The target was the acetyltransferase (GNAT) domain-containing protein from Proteiniborus ethanoligenes: MLIARKAKDAKDNNEMLNILKQNYIDCNIENSSLSYIIEEDNNIIGGCNFYFIKDNAVINFLVIDKNKTGEKIGDGLLRAVLNYCLINGIKNAYFLGNNQYFIKKGFREEREFNKDVFEKTDKKSDTVLVCNIEKFLSKKCCP

The starting design was this 63-residue minibinder: NFDYKNVTPESAHEFLKRKLGLTDPNIDKLILGVEGIVVTYGILDKRKQELHQHKVRLTDLPQ

Here is the predicted structure of the unmutated complex.
């Protein structure tokens, strides 16, 4: 039974962070951020952390258990997050960095400075990826 | 009888499992969101490595 849902408590967040550590990523979850997790038979196998700036979302990370990456589970988690963003009036999702997964999924390099996104983030990146959420979700099939 | 007033990801998954009648071991159902009686779900085809997204009101499915 595969379910993508909002993280409910510290246990959900800790299990997501353990998956990050398996991928050699050490990251703190900020109190102002939101998380979605994905479960298989009540076992957390992935998660996505993000936050809102006005009508924009910034994705901090999206991770799947390394033993599950070949099953399009990450695509499902991304779609769940973007659907949640859309329901909350978010128009664009950003990722600050060069990431081939998001590029493959149709995020494009943003060439224009977005003052709102850059002023609220400590991270400075040469590459900024962006996705129009409504346009992304209007596609009925993922690649 | 299904409880349309308290739809959860778990109850939606069980409801869709019964109503869709999918028995192919290469097809998985993935709950992506629940908003009242509206469920967003994915059909994962493991052979083709494809995920097809659907949105449905549970009351619109056949009895």
């Amino acid at each position: 039974m595969l379910i993508a849902r909002k993280a409910k408590d510290a246990k959900d967040n800790n299990e997501m962070l353990n998956i990050l550590k398996q991928n050699y990523i050490d990251c703190n979850i900020e109190n102002s951020s939101l998380s979605y997790i994905i479960e298989e038979d009540n076992n957390i196998i992935g998660g996505c952390n993000f936050y809102f700036i006005k009508d924009n979302a910034v994705i901090n990370f999206l991770v799947i258990d390394k033993n599950k990456t070949g099953e399009k589970i990450g695509d499902g988690l991304l779609r769940a997050v973007l659907n949640y963003c859309l329901i909350n009036g978010i128009k664009n999702a950003y990722f600050l960095g060069n990431n081939q997964y998001f590029i493959k999924k149709g995020f494009r390099e943003e060439r224009e400075f977005n003052k709102d996104v850059f002023e609220k983030t400590d991270k400075k990146s040469d590459t900024v990826l962006v996705c129009n959420i409504e346009k992304f979700l209007s596609k009925k099939c993922c690649p | 009888n299904f409880d349309y007033k308290n739809v959860t990801p778990e109850s939606a998954h069980e409801f869709l499992k019964r109503k869709l009648g999918l028995t192919d071991p290469n097809i998985d159902k993935l709950i992506l969101g629940v908003e009242g009686i509206v469920v967003t779900y994915g059909i994962l085809d493991k052979r083709k490595q494809e995920l097809h997204q659907h949105k449905v009101r549970l009351t619109d499915l056949p009895q």

The site combined a target helix (Asp75, Gly76, Arg79, Ala80, Asn83, Ile87), neighbouring strands (Leu2 to Ala4, Tyr36, Ile38, Glu39) and loop residues (Met1, Gly70 to Lys72). The binder's first helix covered target Met1 and Ile3, and its first strand formed backbone hydrogen bonds with Leu2 and Ala4. Its other two strands reached the loop around Lys72, the helix and the target's C-terminal tail.

All structures and binding effects here were computed, and none were measured. Each variant was built on the best design so far, called the parent sequence, and compared with it.

## Variant 1: L32M/Q53D

Following L32M/Q53D, predicted affinity increased greatly over the starting design. On the binder's first strand, Met32 lay against target Gly76 and Ala80, just as Leu32 had. On the third strand, Gln53 had hydrogen-bonded to target Arg79 and to the backbone of Lys140. Asp53 gave up the backbone bond but formed a salt bridge with Arg79. That charge pairing was the likelier source of the gain, though the edits were not separated. This became the parent sequence.

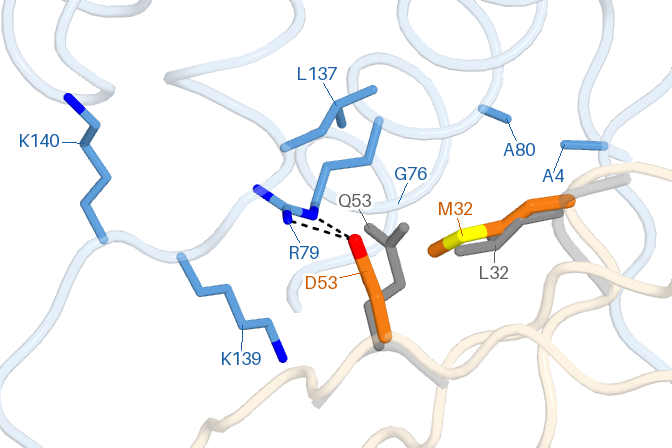
L32M/Q53D near target Gly76, Arg79 and Ala80, with old side chains gray, new ones orange and target residues blue. These views use one predicted model apiece and draw its polar contacts as dashes; a bond that most other predictions lack is treated as absent in the text.

## Variant 2: P9K/E35D

P9K/E35D seemed to hurt predicted binding badly. Binder Pro9, in the first helix, had rested on target Ile3, while Glu35 had only grazed target Ile87. The variant could not be placed reliably on the target. A flexible, charged lysine may have been a poor substitute for a compact ring against isoleucine, but the shorter Asp35 could also have contributed.

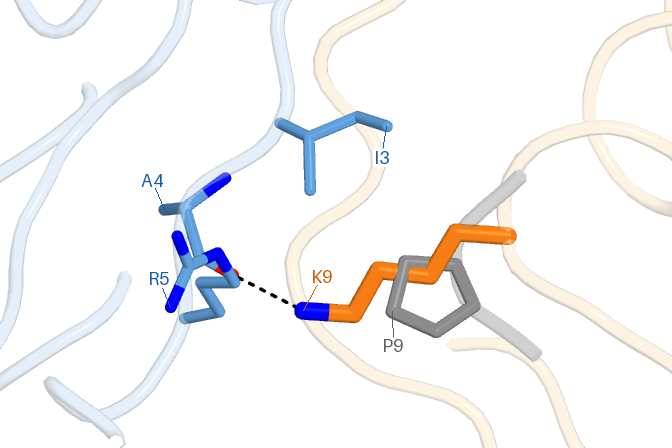
P9K beside target Ile3, Ala4 and Arg5.

## Variant 3: K29L/M32L

Introduced into the binder, K29L/M32L gave an improved predicted affinity. Binder Leu29 only brushed target Leu2, as Lys29 had, and the restored Leu32 kept the contact with target Gly76 and Ala80. Binder Leu30 actually lost its packing against target Ile3, Ile38 and Gly76, so the contacts did not explain the gain. This became the parent sequence, now differing from the start by K29L/Q53D.

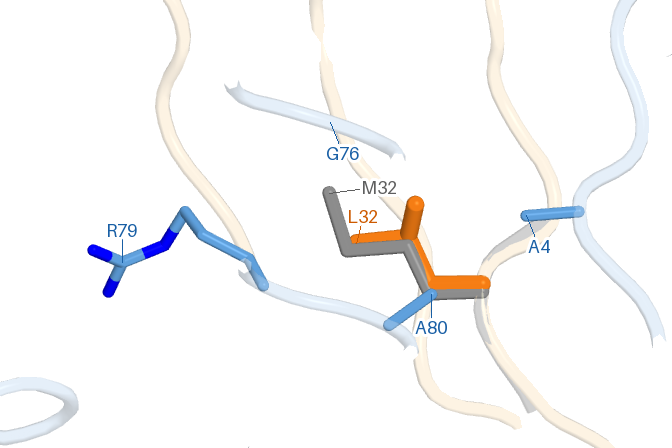
M32L among target Ala4, Gly76, Arg79 and Ala80.

## Variant 4: P9L/D53L

The P9L/D53L change sharply decreased the binder's predicted affinity. The binder adopted a different pose, with its Leu9 against target Cys141 instead of Ile3. Its Leu53 packed against target Leu2 and hydrogen-bonded to that residue's backbone. Leucine cannot form a salt bridge, so losing the link to target Arg79 may have released the original arrangement. The parent sequence was kept.

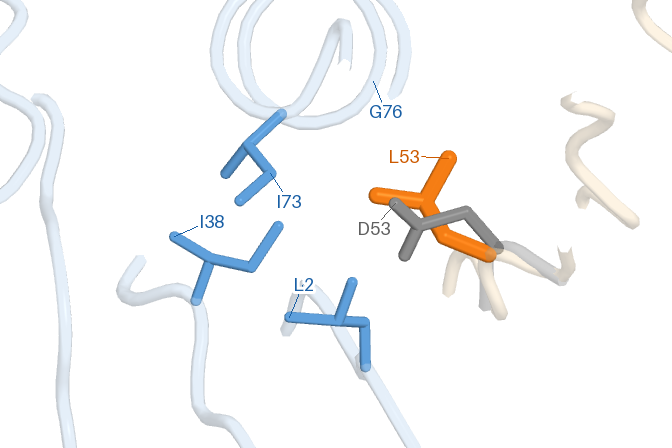
D53L near target Leu2, Ile38, Ile73 and Gly76, with the old binder laid onto the new pose.

## Variant 5: G33I/Q49K

For G33I/Q49K, predicted binding was essentially flat. Binder Gly33 had made no lasting contact, whereas Ile33 reached from the first strand to target Tyr36, Asn83 and Tyr84. Binder Lys49 lay against target Lys72, as Gln49 had. The added packing may have been worth little, or it may have been offset by bringing two lysines together. Neither edit was carried forward.

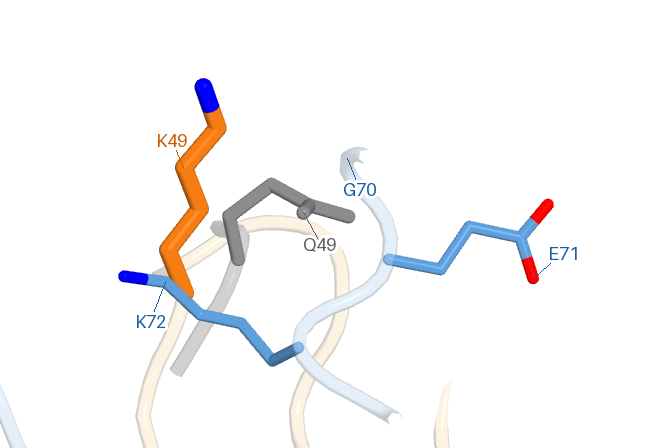
Q49K beside target Gly70, Glu71 and Lys72.

## Variant 6: L29F/K55H

Carrying L29F/K55H, the binder was predicted to bind worse than the parent sequence. Both positions were peripheral before and after: binder residue 29 skimmed target Leu2, and residue 55 skimmed target Asn83. Binder Gln49 even gained a backbone hydrogen bond to target Lys72. The contacts offered no clear reason for the decline.

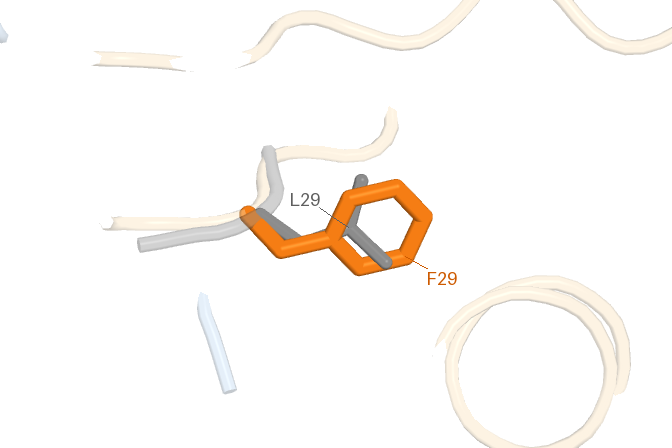
L29F, with no target residue close enough to be drawn.

## Variant 7: D53R/H54V

After D53R/H54V, predicted affinity fell far below that of the parent sequence. No dependable pose emerged. Binder His54 had had no consistent target contact, but Asp53 had been paired with target Arg79. Arginine at 53 would replace that attraction with repulsion, making it the more plausible cause, although an effect of Val54 on the strand could not be excluded.

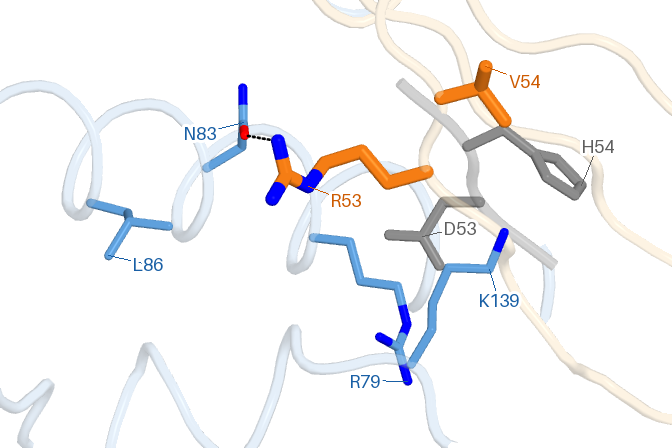
D53R/H54V near target Arg79, Asn83, Leu86 and Lys139.

## Variant 8: I31L/D53L

I31L/D53L appeared to hurt binding in the prediction. Binder Ile31 had packed against target Ile3 and made the backbone hydrogen bonds to Leu2 and Ala4. The pose changed, leaving Leu31 in faint contact with target Cys141 and Cys142, while binder Leu53 again paired with target Leu2. Seeing this with two different companion edits suggested that D53L drove the rearrangement.

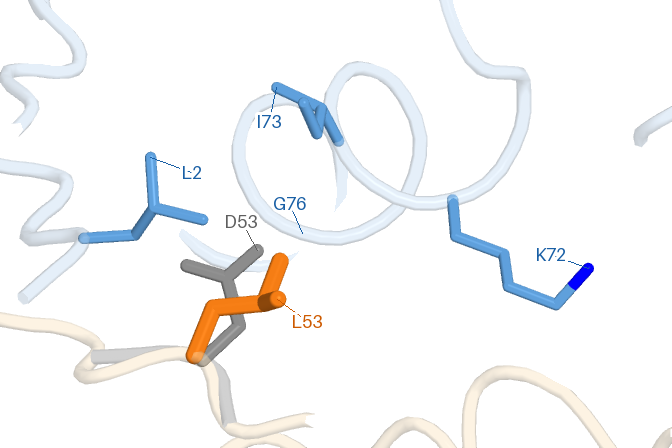
D53L near target Leu2, Lys72, Ile73 and Gly76, with the old binder laid onto the new pose.

## Variant 9: E10D/L29E

With E10D/L29E introduced, predicted affinity was severely compromised, and the binder's placement became uncertain. Binder Glu10 had lain across target Met1 and Ile3, despite the like charge of target Glu39 nearby. Aspartate kept that charge while offering less carbon for packing. Glu29 also added an acid at the binder's edge near target Leu2, and either edit could have been responsible.

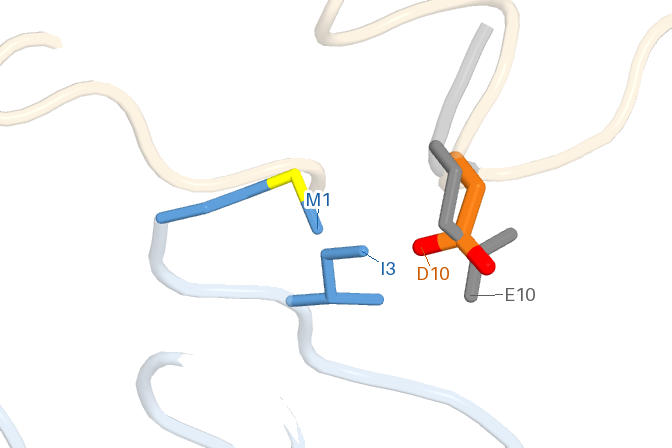
E10D beside target Met1 and Ile3.

## Variant 10: L44Y/H52Y

Within the binder, L44Y/H52Y lowered the predicted affinity. On the second strand, Tyr44 packed against target Lys72 as Leu44 had, and Tyr52 made a glancing contact with target Lys140 where His52 had made no regular one. Binder Asp28 left target Leu2 for a salt bridge with Lys72, and binder Gln49 lost its packing on that lysine. The new salt bridge apparently did not compensate for the other changes.

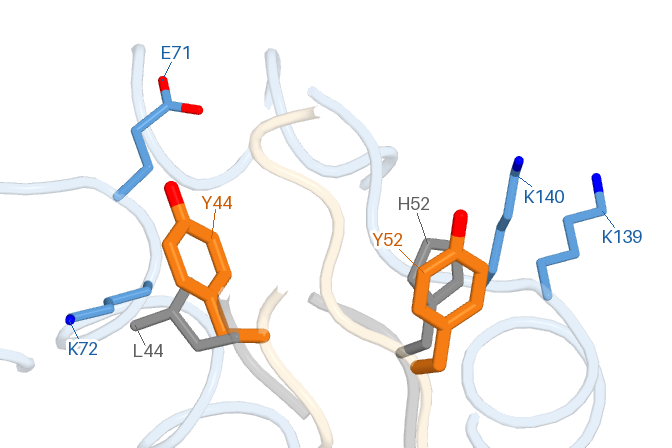
L44Y/H52Y near target Glu71, Lys72, Lys139 and Lys140.

## Variant 11: L30Y/L44I

The call for L30Y/L44I was that predicted binding was far down. Binder Leu30 had sat against target Leu2, and Leu44 against target Lys72, but the variant had no trustworthy pose. Tyrosine may have been too bulky beside the paired strands, and isoleucine, which branches closer to the backbone, may have met the lysine less well.

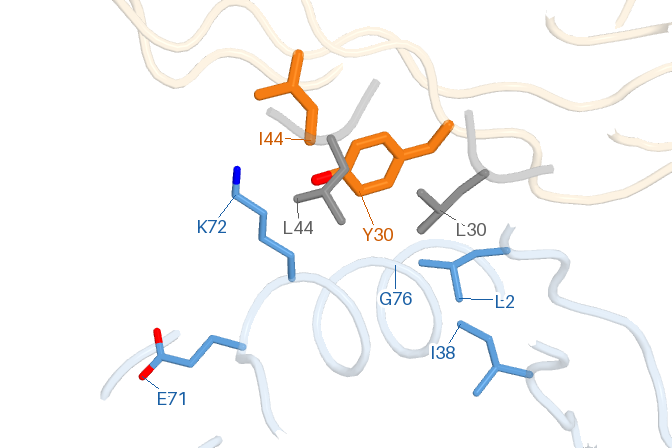
L30Y/L44I near target Leu2, Ile38, Glu71, Lys72 and Gly76.

## Variant 12: I31V/L44Y

With I31V/L44Y, the binder was expected to bind less well than the parent sequence. Binder Val31 preserved the backbone bonds to target Leu2 and Ala4 but, being one carbon smaller, lost the packing on Ile3. Tyr44 stayed against target Lys72. As in variant 10, binder Asp28 switched from target Leu2 to Lys72 and Gln49 lost its contact, which pointed to the shared tyrosine as the cause of that shift.

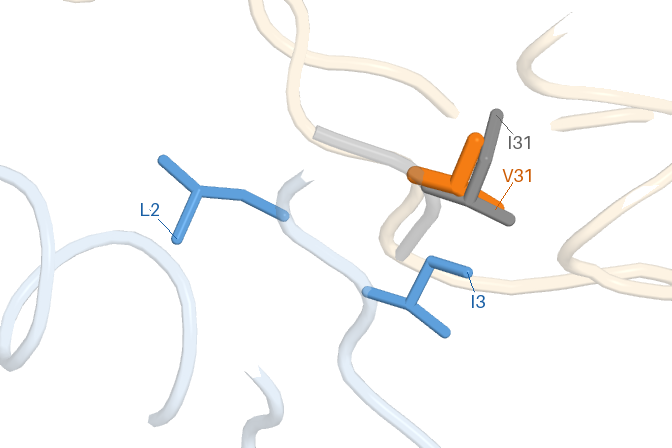
I31V beside target Leu2 and Ile3.

## Variant 13: L30V/L51I

Following L30V/L51I, predicted affinity decreased steeply. Binder Val30 still met target Leu2. On the third strand, however, Leu51 had packed against target Asp75, while Ile51 only skirted Asp75, Gly76 and Arg79. Leucine's shape may have fitted this helix surface better, although the visible change was small for so large a loss.

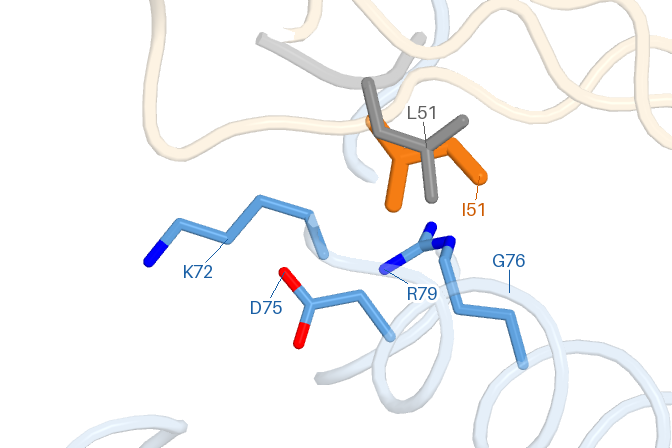
L51I near target Lys72, Asp75, Gly76 and Arg79.

## Variant 14: L44D/D53W

L44D/D53W seemed very damaging to predicted binding, and no convincing complex was found. Binder Asp44 might have paired with target Lys72, but it removed the leucine that had packed there. Trp53 meanwhile put a bulky, uncharged ring in place of the salt bridge to target Arg79. With both contacts altered, the loss could not be assigned to one.

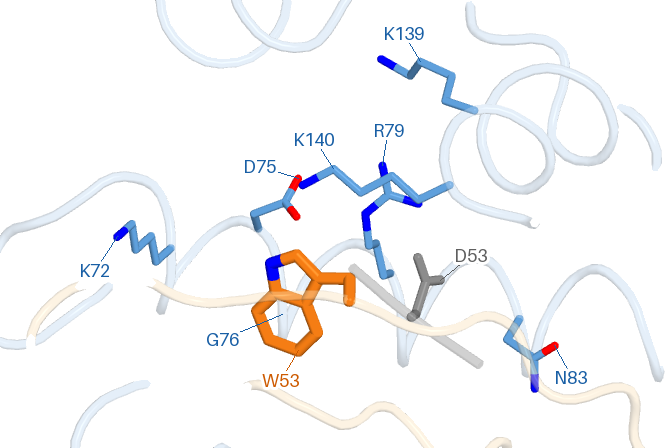
D53W near target Asp75, Arg79, Asn83 and Lys140.

## Variant 15: Q49N/H52K

Introducing Q49N/H52K left predicted affinity about the same. Binder Asn49 kept the packing against target Lys72, and Lys52, like His52, had no persistent target contact. Binder Leu30 regained its contacts with target Ile3, Ile38 and Gly76 without any evident benefit. Both edited positions seemed to tolerate these polar replacements, but the parent sequence was retained.

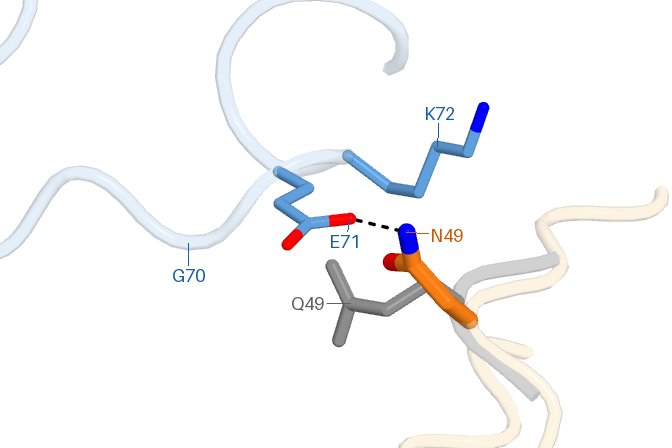
Q49N beside target Gly70, Glu71 and Lys72.

## Variant 16: L29D/I31L

The L29D/I31L change greatly reduced predicted affinity and left the pose in doubt. Binder Leu29 had lightly touched target Leu2, and Ile31 had paired with the target's first strand. Aspartate is a poor strand former, and leucine favors strands less than isoleucine does, so together they may have loosened that pairing.

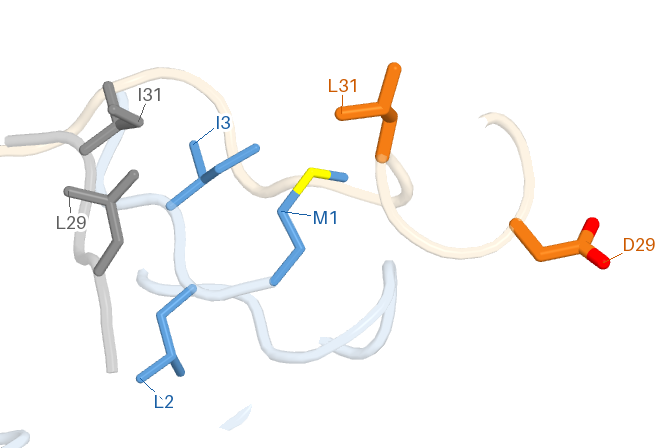
L29D/I31L near target Met1, Leu2 and Ile3, with the variant laid onto the earlier design's pose.

## Variant 17: L29F/E35F

For L29F/E35F, predicted binding was down by a wide margin. Binder Leu29 had been at the fringe of target Leu2, and Glu35 had rested against target Ile87. Phenylalanine might seem a natural partner for isoleucine, yet no pose was well supported. Phe29 had been compatible with a pose in variant 6, which cast some suspicion on Phe35.

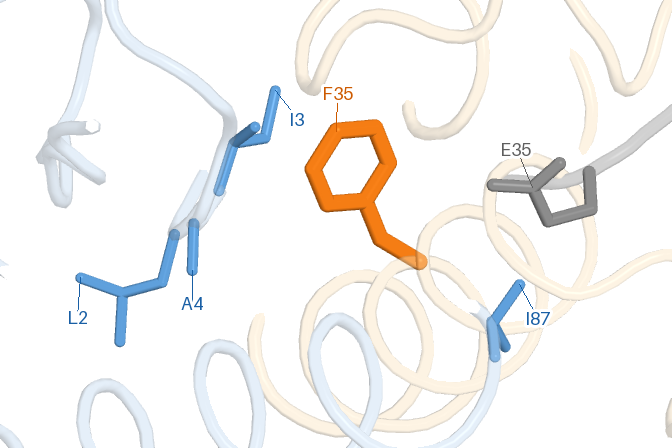
E35F with target Leu2, Ile3, Ala4 and Ile87, the variant laid onto the earlier design's pose.

## Variant 18: D28E/L51F

Carrying D28E/L51F, the binder was modelled as binding worse than the parent sequence. Binder Glu28 kept the contact that Asp28 had made with target Leu2. Phe51 packed against target Gly76 and Arg79 instead of Asp75. The ring found a place on the helix, but perhaps a less complementary one than leucine's.

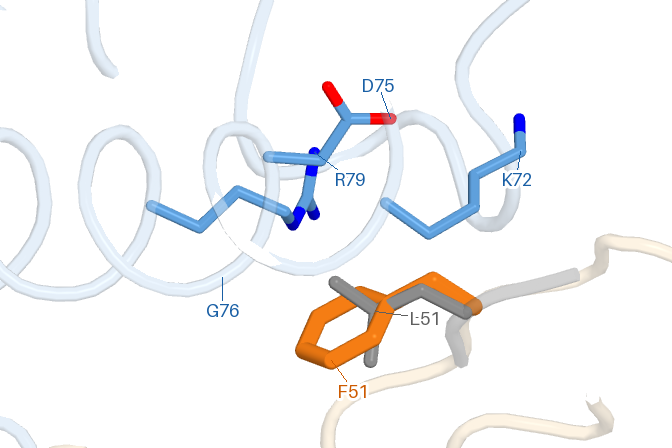
L51F near target Lys72, Asp75, Gly76 and Arg79.

## Variant 19: L51H/H52D

After L51H/H52D, predicted affinity dropped heavily, and the binder could not be positioned with confidence. Binder His51 put a polar ring where leucine had packed against target Asp75. Position 52 had lacked a stable target contact, though aspartate there could have weakened the binder's own strand. Neither edit was kept.

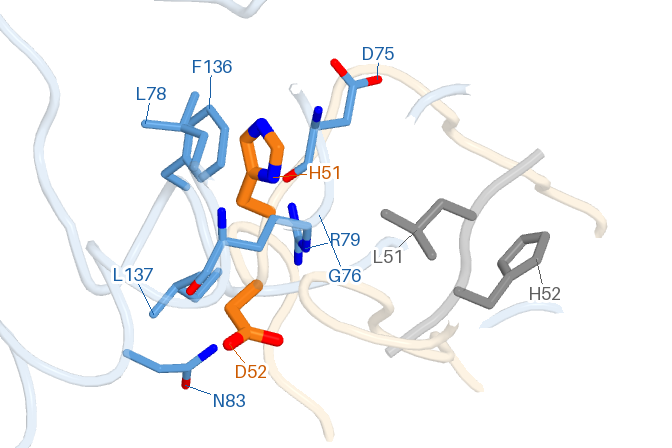
L51H/H52D near target Asp75, Gly76, Arg79 and Asn83, with the variant laid onto the earlier design's pose.

## What the predictions favored

The best design was variant 3, which carried K29L/Q53D. It had a confidently modelled interface and was predicted to bind far better than the start.

Its sequence was: NFDYKNVTPESAHEFLKRKLGLTDPNIDLLILGVEGIVVTYGILDKRKQELHDHKVRLTDLPQ

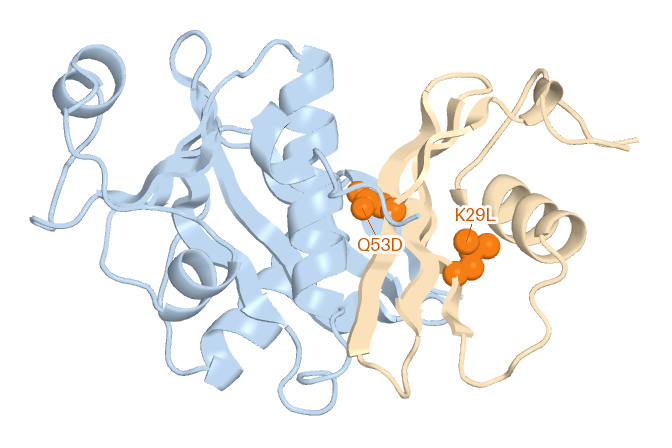
The whole final complex, with the target pale blue, the binder pale orange and side chains that differ from the start as orange spheres.

Since edits came in pairs, the preferences at single positions remained inferences. The clearest was for aspartate at binder position 53, opposite target Arg79. Every variant with leucine, arginine or tryptophan there had weaker predicted binding and a changed or uncertain pose.

Along the target's first strand, the predictions favored binder Ile31 for backbone pairing and packing on Ile3, with Asp28 and Leu30 against Leu2. Binder Pro9, Glu10 and His13 covered target Met1 and Ile3. Along the target helix and loop, they favored medium-sized aliphatic side chains: binder Leu32 on Gly76 and Ala80, Leu51 on Asp75 and Leu44 on Lys72. Binder Glu35 completed the interface at target Ile87.

Methionine at binder position 32, asparagine or lysine at 49, isoleucine at 33 and lysine at 52 appeared to be tolerated. The predictions argued against acids at 29, aromatic rings at 29, 30, 35, 44 or 51, and even conservative aliphatic swaps at 30, 31, 44 and 51.